# Tuning a minibinder against MPN domain-containing protein

The target was MPN domain-containing protein, possibly a single domain of it: MSHITMRDIPQNDRPYEKCLAMGPDNLSDAELLAVIIRTGSRDSNSLALAEQILTLNYPEDGLTGLLHLSLQELMQVHGIGRVKAIQLLCIGELSRRIWKKEAVRNITVFDDPNAIANYFMEDMRHMEQEQLHVMFLNTKNVLIKDMLLAKGTVNATVASPREIFIEALRHHAVNIILVHNHPSGDPTPSQDDFNLTRRVKEAGDLIGIRLMDHVVIGDNAYCSFRKEGML

The starting minibinder had 76 residues: MKFESLEELLEAFLEYAANPANRGGDPNGGGGEELKRLFAALEEELEERLKEYPDDDDYAESLRSQIEHLKRRRRQ

The two are predicted to dock like this:
Amino acid sequence: MSHITMRDIPQNDRPYEKCLAMGPDNLSDAELLAVIIRTGSRDSNSLALAEQILTLNYPEDGLTGLLHLSLQELMQVHGIGRVKAIQLLCIGELSRRIWKKEAVRNITVFDDPNAIANYFMEDMRHMEQEQLHVMFLNTKNVLIKDMLLAKGTVNATVASPREIFIEALRHHAVNIILVHNHPSGDPTPSQDDFNLTRRVKEAGDLIGIRLMDHVVIGDNAYCSFRKEGML
Amino acid sequence: MKFESLEELLEAFLEYAANPANRGGDPNGGGGEELKRLFAALEEELEERLKEYPDDDDYAESLRSQIEHLKRRRRQ
Repeated sequence: MSHITMRDIPQNDRPYEKCLAMGPDNLSDAELLAVIIRTGSRDSNSLALAEQILTLNYPEDGLTGLLHLSLQELMQVHGIGRVKAIQLLCIGELSRRIWKKEAVRNITVFDDPNAIANYFMEDMRHMEQEQLHVMFLNTKNVLIKDMLLAKGTVNATVASPREIFIEALRHHAVNIILVHNHPSGDPTPSQDDFNLTRRVKEAGDLIGIRLMDHVVIGDNAYCSFRKEGML
Repeated sequence: MKFESLEELLEAFLEYAANPANRGGDPNGGGGEELKRLFAALEEELEERLKEYPDDDDYAESLRSQIEHLKRRRRQ
């Protein structure tokens, strides 16, 4: 039996330090779990324990398998007491609730300006600053990710086609949508909005990732560049 | 002439295409030829990535669409 302790792992490879340096999206499932169940124990490696937990519900393993484990099954693992087992059960339940909420969002197809506006309206209509977002969409126009690009004055100099299209490729996006709000409540596009839209559209046309629309959110009103024939 | 990652290739492509000198470049001066070379490199890179996915994968479908687009643009 081989124990790998946290001291045996290079400092930048320890799950906690890796998360701090690179963010949680760079951690494996086992590393994520290790961060969550970490207690600083001497004789146990949280990563090894996490890996063991992820294979416990054979033949259904990984994070999905975790959702089906009972308190008793978790407590059969050496190093998992009642407290850790309850923590793991609660993580499973939180994950199930989050998944359910995201599944409702992910059913929405964003090929209609009304759908885009409805998604953002309540969050953006009352904002005191302009915020620019990009939506990354798959081949079916279902949302993959909504990313904040800028706060404050939104114009072509603050929106980076490089950042947009690198992230689009990372997330397997084929279509994108720009969305921003006007704190005044008037969704009428400015010249800066036209210039931004043109720059992003031209970059997307070059690489084959389509800018589907740019939607400006006002107070219970919106303007869609595509709907108005402005693309 | 291969790039170490698709992201590195995309950065080079967008930086080159954004330069005003390259938009109005002399046909004999090589600006158009460099842009064609970058199109071909991006297409090749995406075709290599496509091999990593099953034929019925959603991302594979998006890669095929993007590759077809790049081929069309290169002919223009």

The site centered on two target helices, one bearing Arg162, Phe165, Ile166, Leu169 and Arg170, the other Asp205, Leu206 and Ile207. Binder helix 1 lay across this largely hydrophobic surface, helix 2 touched Leu206, and helix 3 ran from His172 and Val174 to the backbone around Gly208. Throughout, residues numbered above 100 belong to the target and the rest to the binder.

Nothing here was measured: every structure and outcome is a computed prediction. Each step was compared with the baseline, the best design so far, and its substitutions were kept only if it scored above that design.

## Helix 1 and the Ile166 patch

Step 1 was Glu7Asp, at a glutamate that rested on target Ile166 and formed a salt bridge with Arg170. It scored level with the baseline. Aspartate kept both interactions, suggesting that the shorter acid had enough reach.

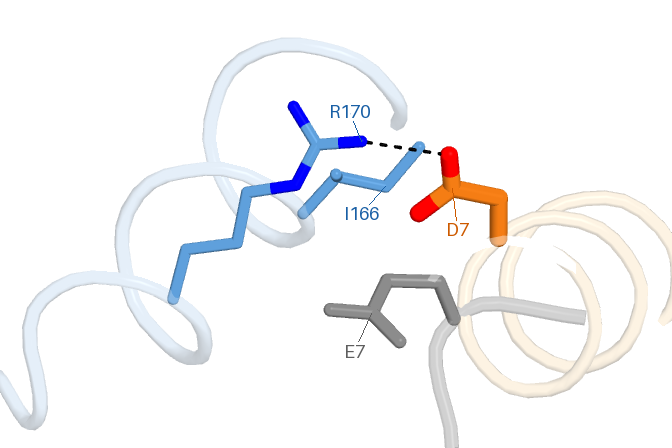
Glu7Asp beside Ile166 and Arg170, with the old side chain gray, the new one orange and target residues blue. Dashes in these pictures mark polar contacts in a single prediction; the text counts only contacts that most of the models share.

Step 2, Glu7Tyr, replaced the same salt-bridging glutamate with an aromatic ring. The design scored about even with the baseline. Tyrosine stayed on Ile166 without the bridge, so that charge pair probably contributed little.

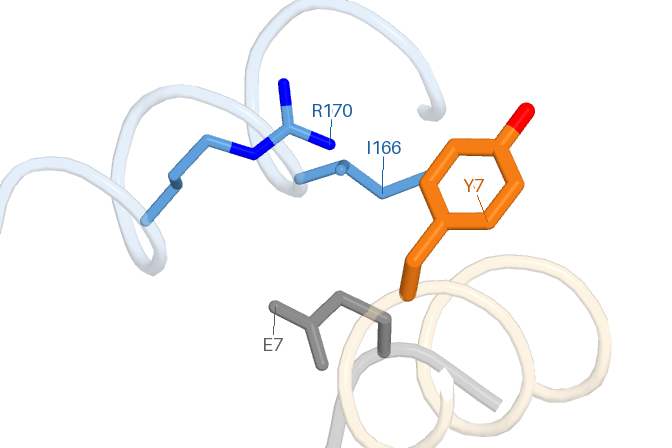
Glu7Tyr with target Ile166 and Arg170.

Step 3 combined Leu10Trp + Tyr59Asn. Leu10 sat among target Phe165, Ile166, Leu169 and Ile207, while Tyr59 in helix 3 leaned on His172. The pair scored below the baseline, and the binder could not be placed reliably. Tryptophan may have crowded the patch, but either substitution could have been responsible.

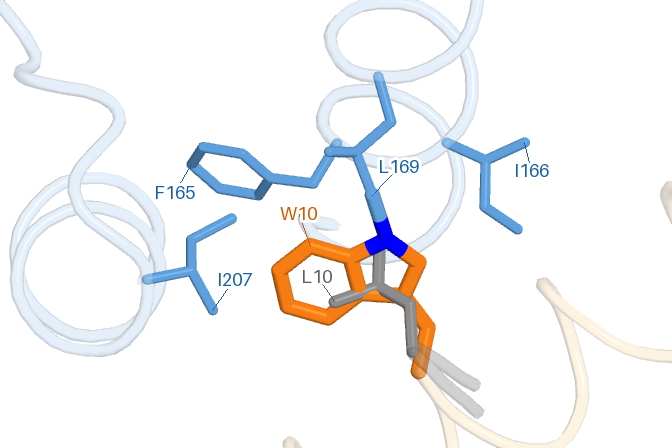
Leu10Trp among target Phe165, Ile166, Leu169 and Ile207.

## The flanks around His172 and Gly208

Step 4, Tyr53His, changed a loop residue that only grazed target His172. It scored below the baseline. No dependable binding geometry emerged, a result that so faint a contact did not explain.

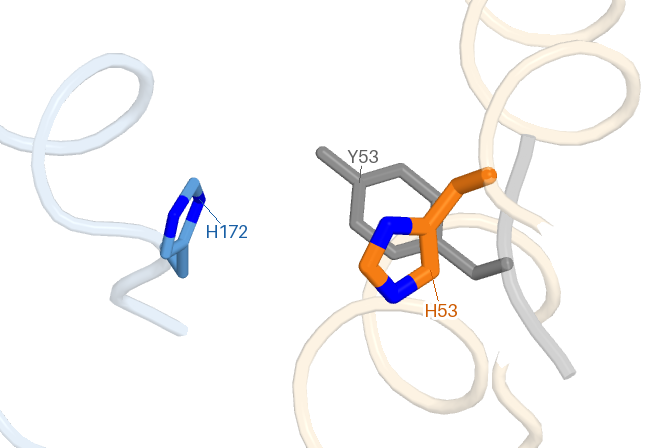
Tyr53His near target His172.

In step 5, His69Phe replaced a helix 3 histidine that lay against target Gly208 and hydrogen-bonded to the backbone of Asp205. This scored far below the baseline and left the binder's placement uncertain. A phenyl ring cannot form that hydrogen bond, which plausibly accounted for the drop.

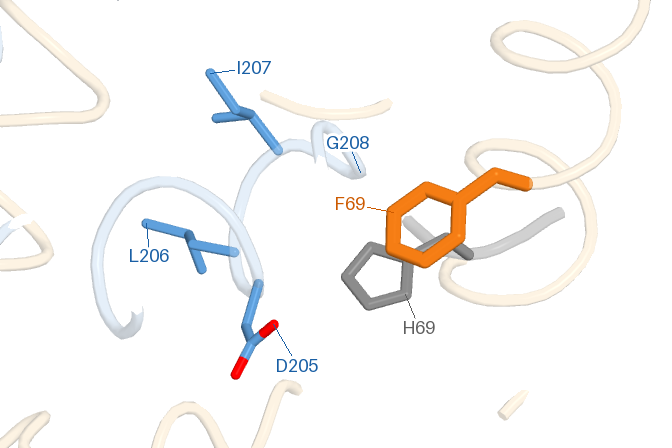
His69Phe with target Asp205, Leu206, Ile207 and Gly208.

Step 6 was Arg37Gln, at a helix 2 position with no consistent target contact. It scored on a par with the baseline. Glutamine found no partner either, as expected away from the interface.

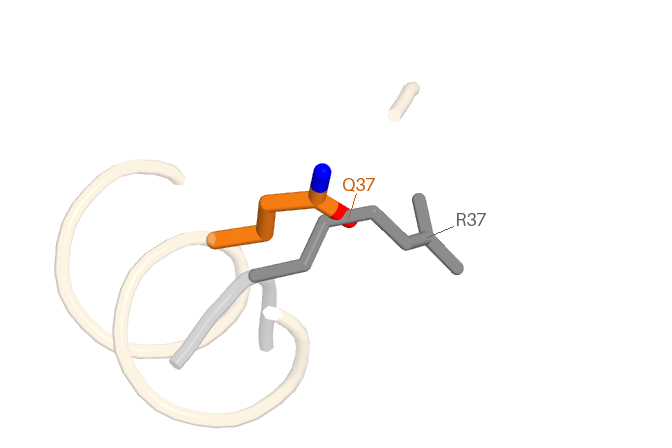
Arg37Gln, with no target residue near enough to draw.

Step 7 paired Glu11Asp + Ser65Arg. Glu11 touched target Ile166 and Arg162, forming a salt bridge with the latter, whereas Ser65 in helix 3 had no regular partner. The pair scored above the baseline and was carried forward.

Asp11 kept the bridge but left Ile166. Arg65 lay against target Thr139 and Val174 and hydrogen-bonded to Asn175 and the Val174 backbone, while binder Ser62 gained a bond to the His172 backbone. Arginine's long reach seemed the likelier source of the gain, though neither substitution was tested alone.

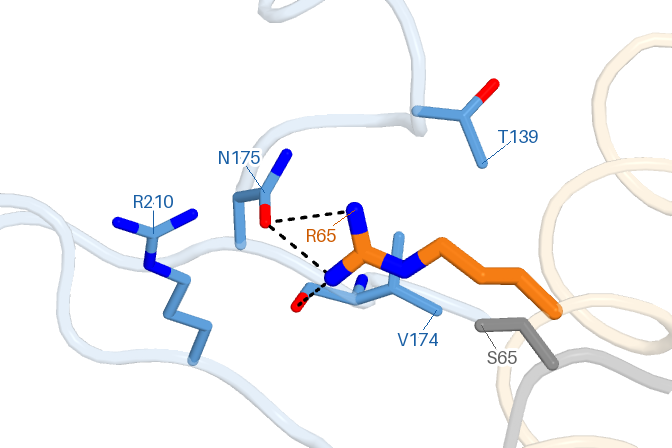
Ser65Arg with target Thr139, Val174, Asn175 and Arg210.

Step 8, Tyr59Arg, exchanged the ring resting on target His172 for a flexible cation. Scoring above the baseline, it became the new one. Arg59 still lay on His172, and binder Leu10 regained a contact with Ile207 lost in step 7. Positive charge may have suited this acidic stretch of the binder, but the contacts gave no clear explanation.

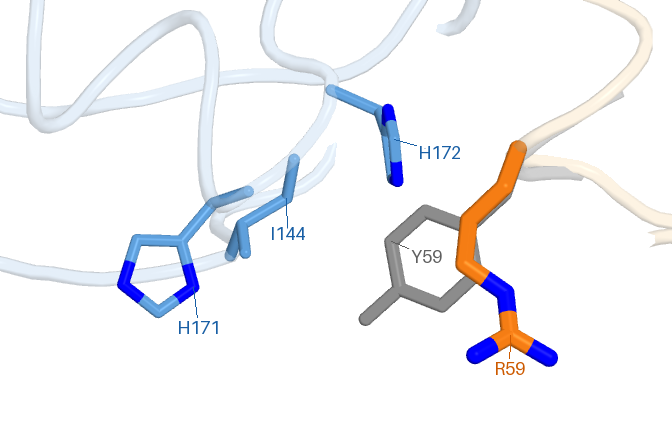
Tyr59Arg with target Ile144, His171 and His172.

## The surface from Arg162 to Ile207

Step 9 was Leu14Trp, at a helix 1 leucine that touched target Arg162. The result scored below the baseline. Tryptophan spread over Pro161, Arg162, Phe165 and Ala203, while binder Leu35 lost Leu206. The bulky ring may have disturbed neighboring packing even as it covered more of the target.

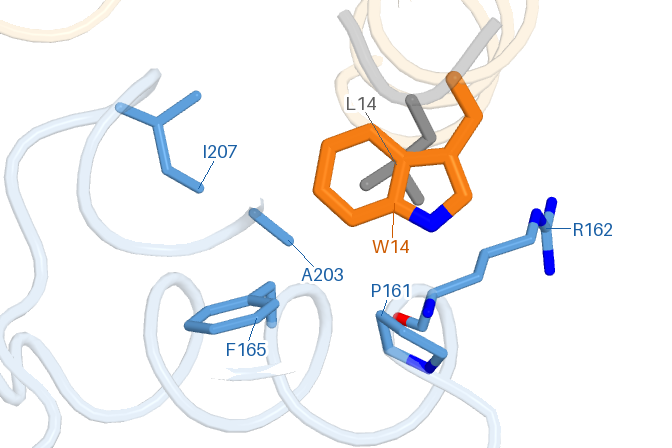
Leu14Trp among target Pro161, Arg162, Phe165, Ala203 and Ile207.

In step 10, Phe39Tyr added a hydroxyl to the helix 2 ring lying on target Leu206. It scored about the same as the baseline. A hydrogen bond to the Leu206 backbone replaced the packing, apparently an even trade.

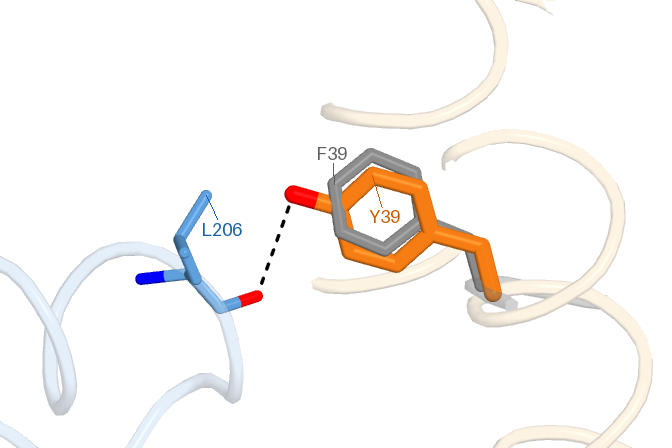
Phe39Tyr beside target Leu206.

Step 11, Gln66Leu, removed a helix 3 amide that hydrogen-bonded to the backbone of target Ile207 and touched Gly208. It scored below the baseline. Leucine contacted Val174, Gly208 and Ile209, but that nonpolar packing probably could not repay the lost hydrogen bond.

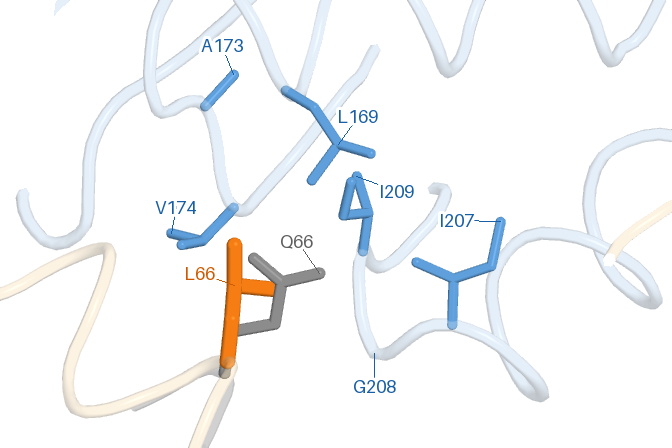
Gln66Leu with target residues including Val174, Ile207, Gly208 and Ile209.

Step 12 was Glu7Gln, neutralizing the residue that met target Ile166 and Arg170. The design scored level with the baseline. Glutamine touched Arg162 and Ile166, again suggesting that the Arg170 salt bridge was dispensable.

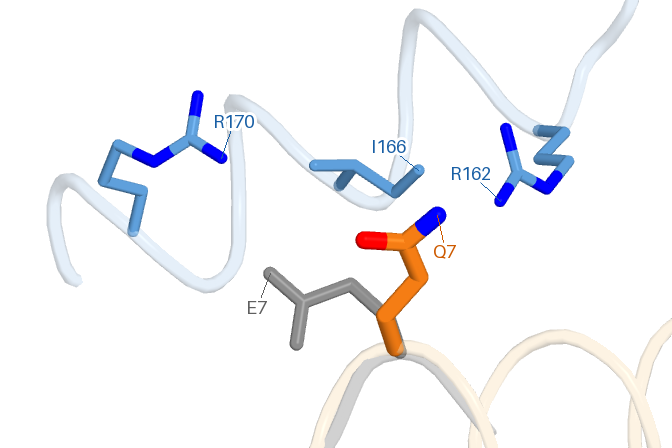
Glu7Gln with target Arg162, Ile166 and Arg170.

In step 13, Leu10Met changed the leucine nestled among target Phe165, Ile166, Leu169 and Ile207. This scored neither clearly above nor below the baseline. Methionine reached the same residues, consistent with its similar size and hydrophobicity.

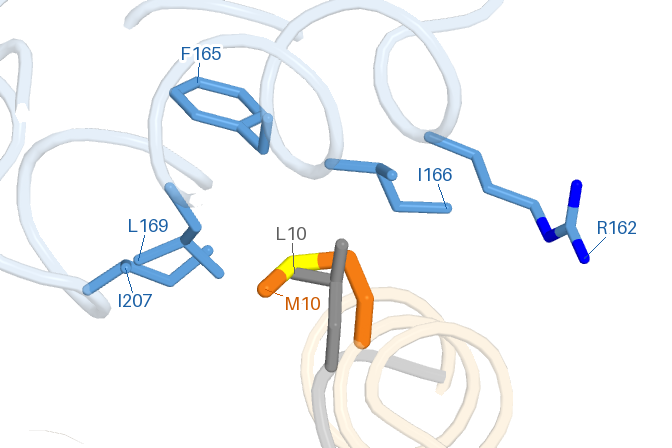
Leu10Met among target Arg162, Phe165, Ile166, Leu169 and Ile207.

## His172 and the neighboring Leu169 patch

Step 14 joined Asp58Tyr + Leu63Pro in helix 3. Asp58 formed a salt bridge with target Lys140, and Leu63 rested on His172. Together they scored far below the baseline. Tyr58 had no lasting contact, and although Pro63 still touched His172, binder Arg59 no longer did. Proline may have distorted the helix, but its effect could not be separated from the loss of the bridge.

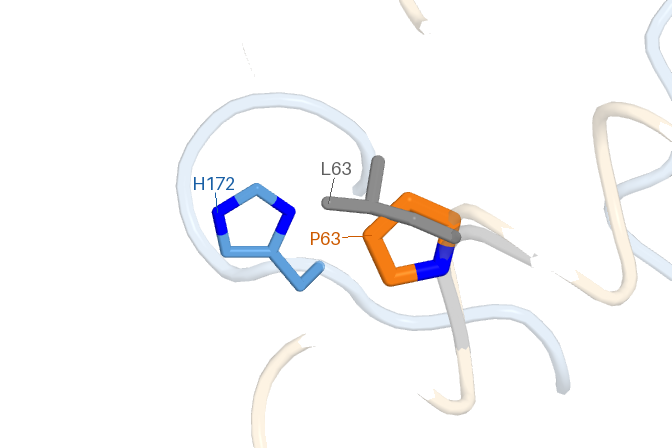
Leu63Pro beside target His172.

Step 15, Leu63Lys, put a charge where leucine had met target His172. It scored below the baseline. Lysine hydrogen-bonded to His172, but neighboring contacts shifted: binder Asp58 traded Lys140 for Thr139, Glu61 lost its bond to Thr139, and Ser62 left Val174. Leucine may have seated helix 3 better than a charged side chain could.

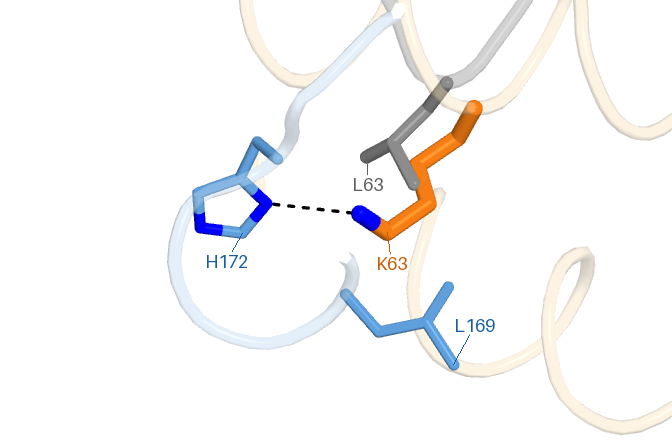
Leu63Lys with target Leu169 and His172.

Step 16 was Leu10Val, shortening the side chain that touched target Phe165, Ile166, Leu169 and Ile207. The design scored above the baseline and replaced it. Valine contacted Arg162, Phe165 and Ile166, and binder Arg49 recovered a hydrogen bond to the Leu169 backbone lost in step 8. That bond had also returned with methionine, without a gain, so an easier fit for the smaller side chain seemed the better explanation.

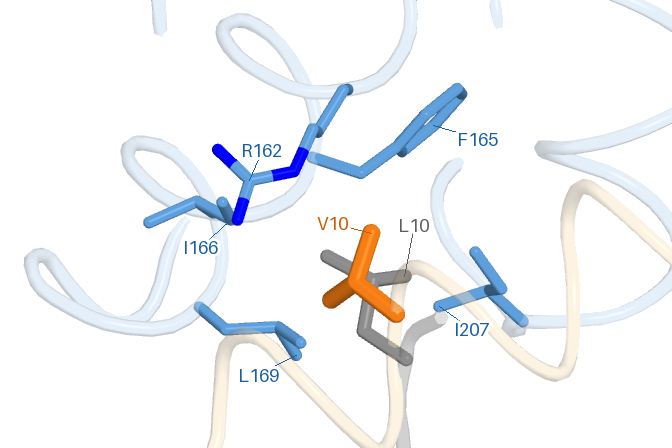
Leu10Val among target Arg162, Phe165, Ile166, Leu169 and Ile207.

Step 17, Arg49Gln, changed the helix 2 arginine that bonded to the target's Leu169 backbone and lay against His172. It scored roughly even with the baseline. Glutamine only brushed those residues, which implied that the arginine's contacts mattered little.

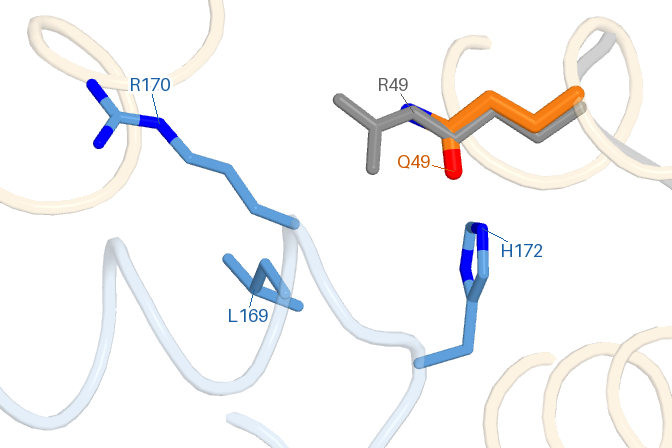
Arg49Gln near target Leu169, Arg170 and His172.

In step 18, Gln66Tyr replaced the amide that bonded to the target's Ile207 backbone and touched Gly208. This scored below the baseline. Tyrosine bonded instead to the backbones of Ala168 and Ala173 and contacted Leu169, His172, Ala173 and Val174, while binder Phe39 lost Leu206. As with leucine here, the new contacts apparently did not make up for the bond to Ile207.

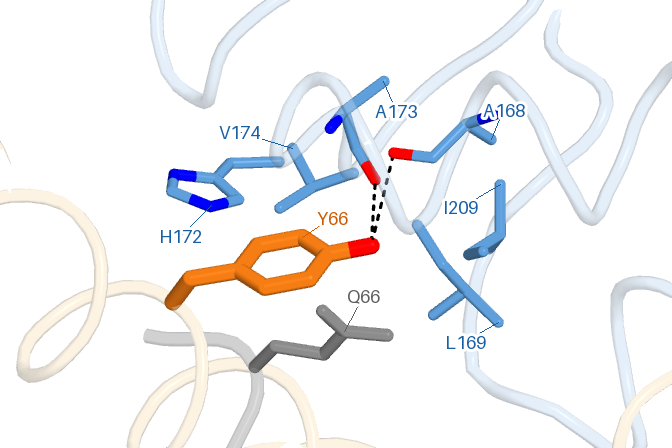
Gln66Tyr, with the old binder overlaid on the new pose, among target Ala168, Leu169, His172, Ala173, Val174 and Ile209.

## The interface as a whole

The best design came from step 16, carried Leu10Val + Glu11Asp + Tyr59Arg + Ser65Arg, and scored far above the start, with a confidently predicted interface.

Its sequence was: MKFESLEELVDAFLEYAANPANRGGDPNGGGGEELKRLFAALEEELEERLKEYPDDDDRAESLRRQIEHLKRRRRQ

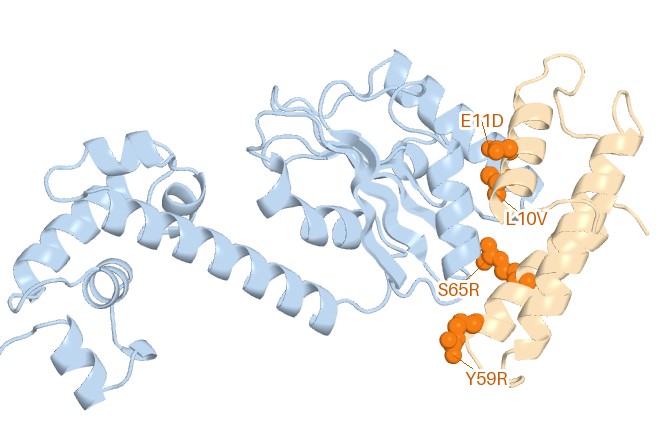
The final complex, with the target pale blue, the binder pale orange and side chains that differ from the start as orange spheres.

On helix 1, the predictions favored modest hydrophobic side chains: valine over leucine or methionine at position 10, facing target Phe165 and Ile166, and leucine over tryptophan at 14. Binder Leu6, Phe13, Leu35, Phe39 and Leu42 covered target Leu169, Leu206 and Ile207, while an acid at 11 paired with Arg162. Positions 7, 37, 39 and 49 tolerated the substitutions tried.

On helix 3, they favored polar side chains able to hydrogen-bond to the target's backbone, especially Gln66 and His69, and probably Arg65. Around target His172 they preferred Arg59, Leu63 and the loop's Tyr53. The choices they disfavored were bulk at 14, leucine or tyrosine at 66, phenylalanine at 69, lysine at 63 and histidine at 53, along with the pairs Leu10Trp + Tyr59Asn and Asp58Tyr + Leu63Pro. Overall, the modelled target rewarded compact hydrophobic packing bordered by well-placed hydrogen bonds more than it rewarded extra contact alone.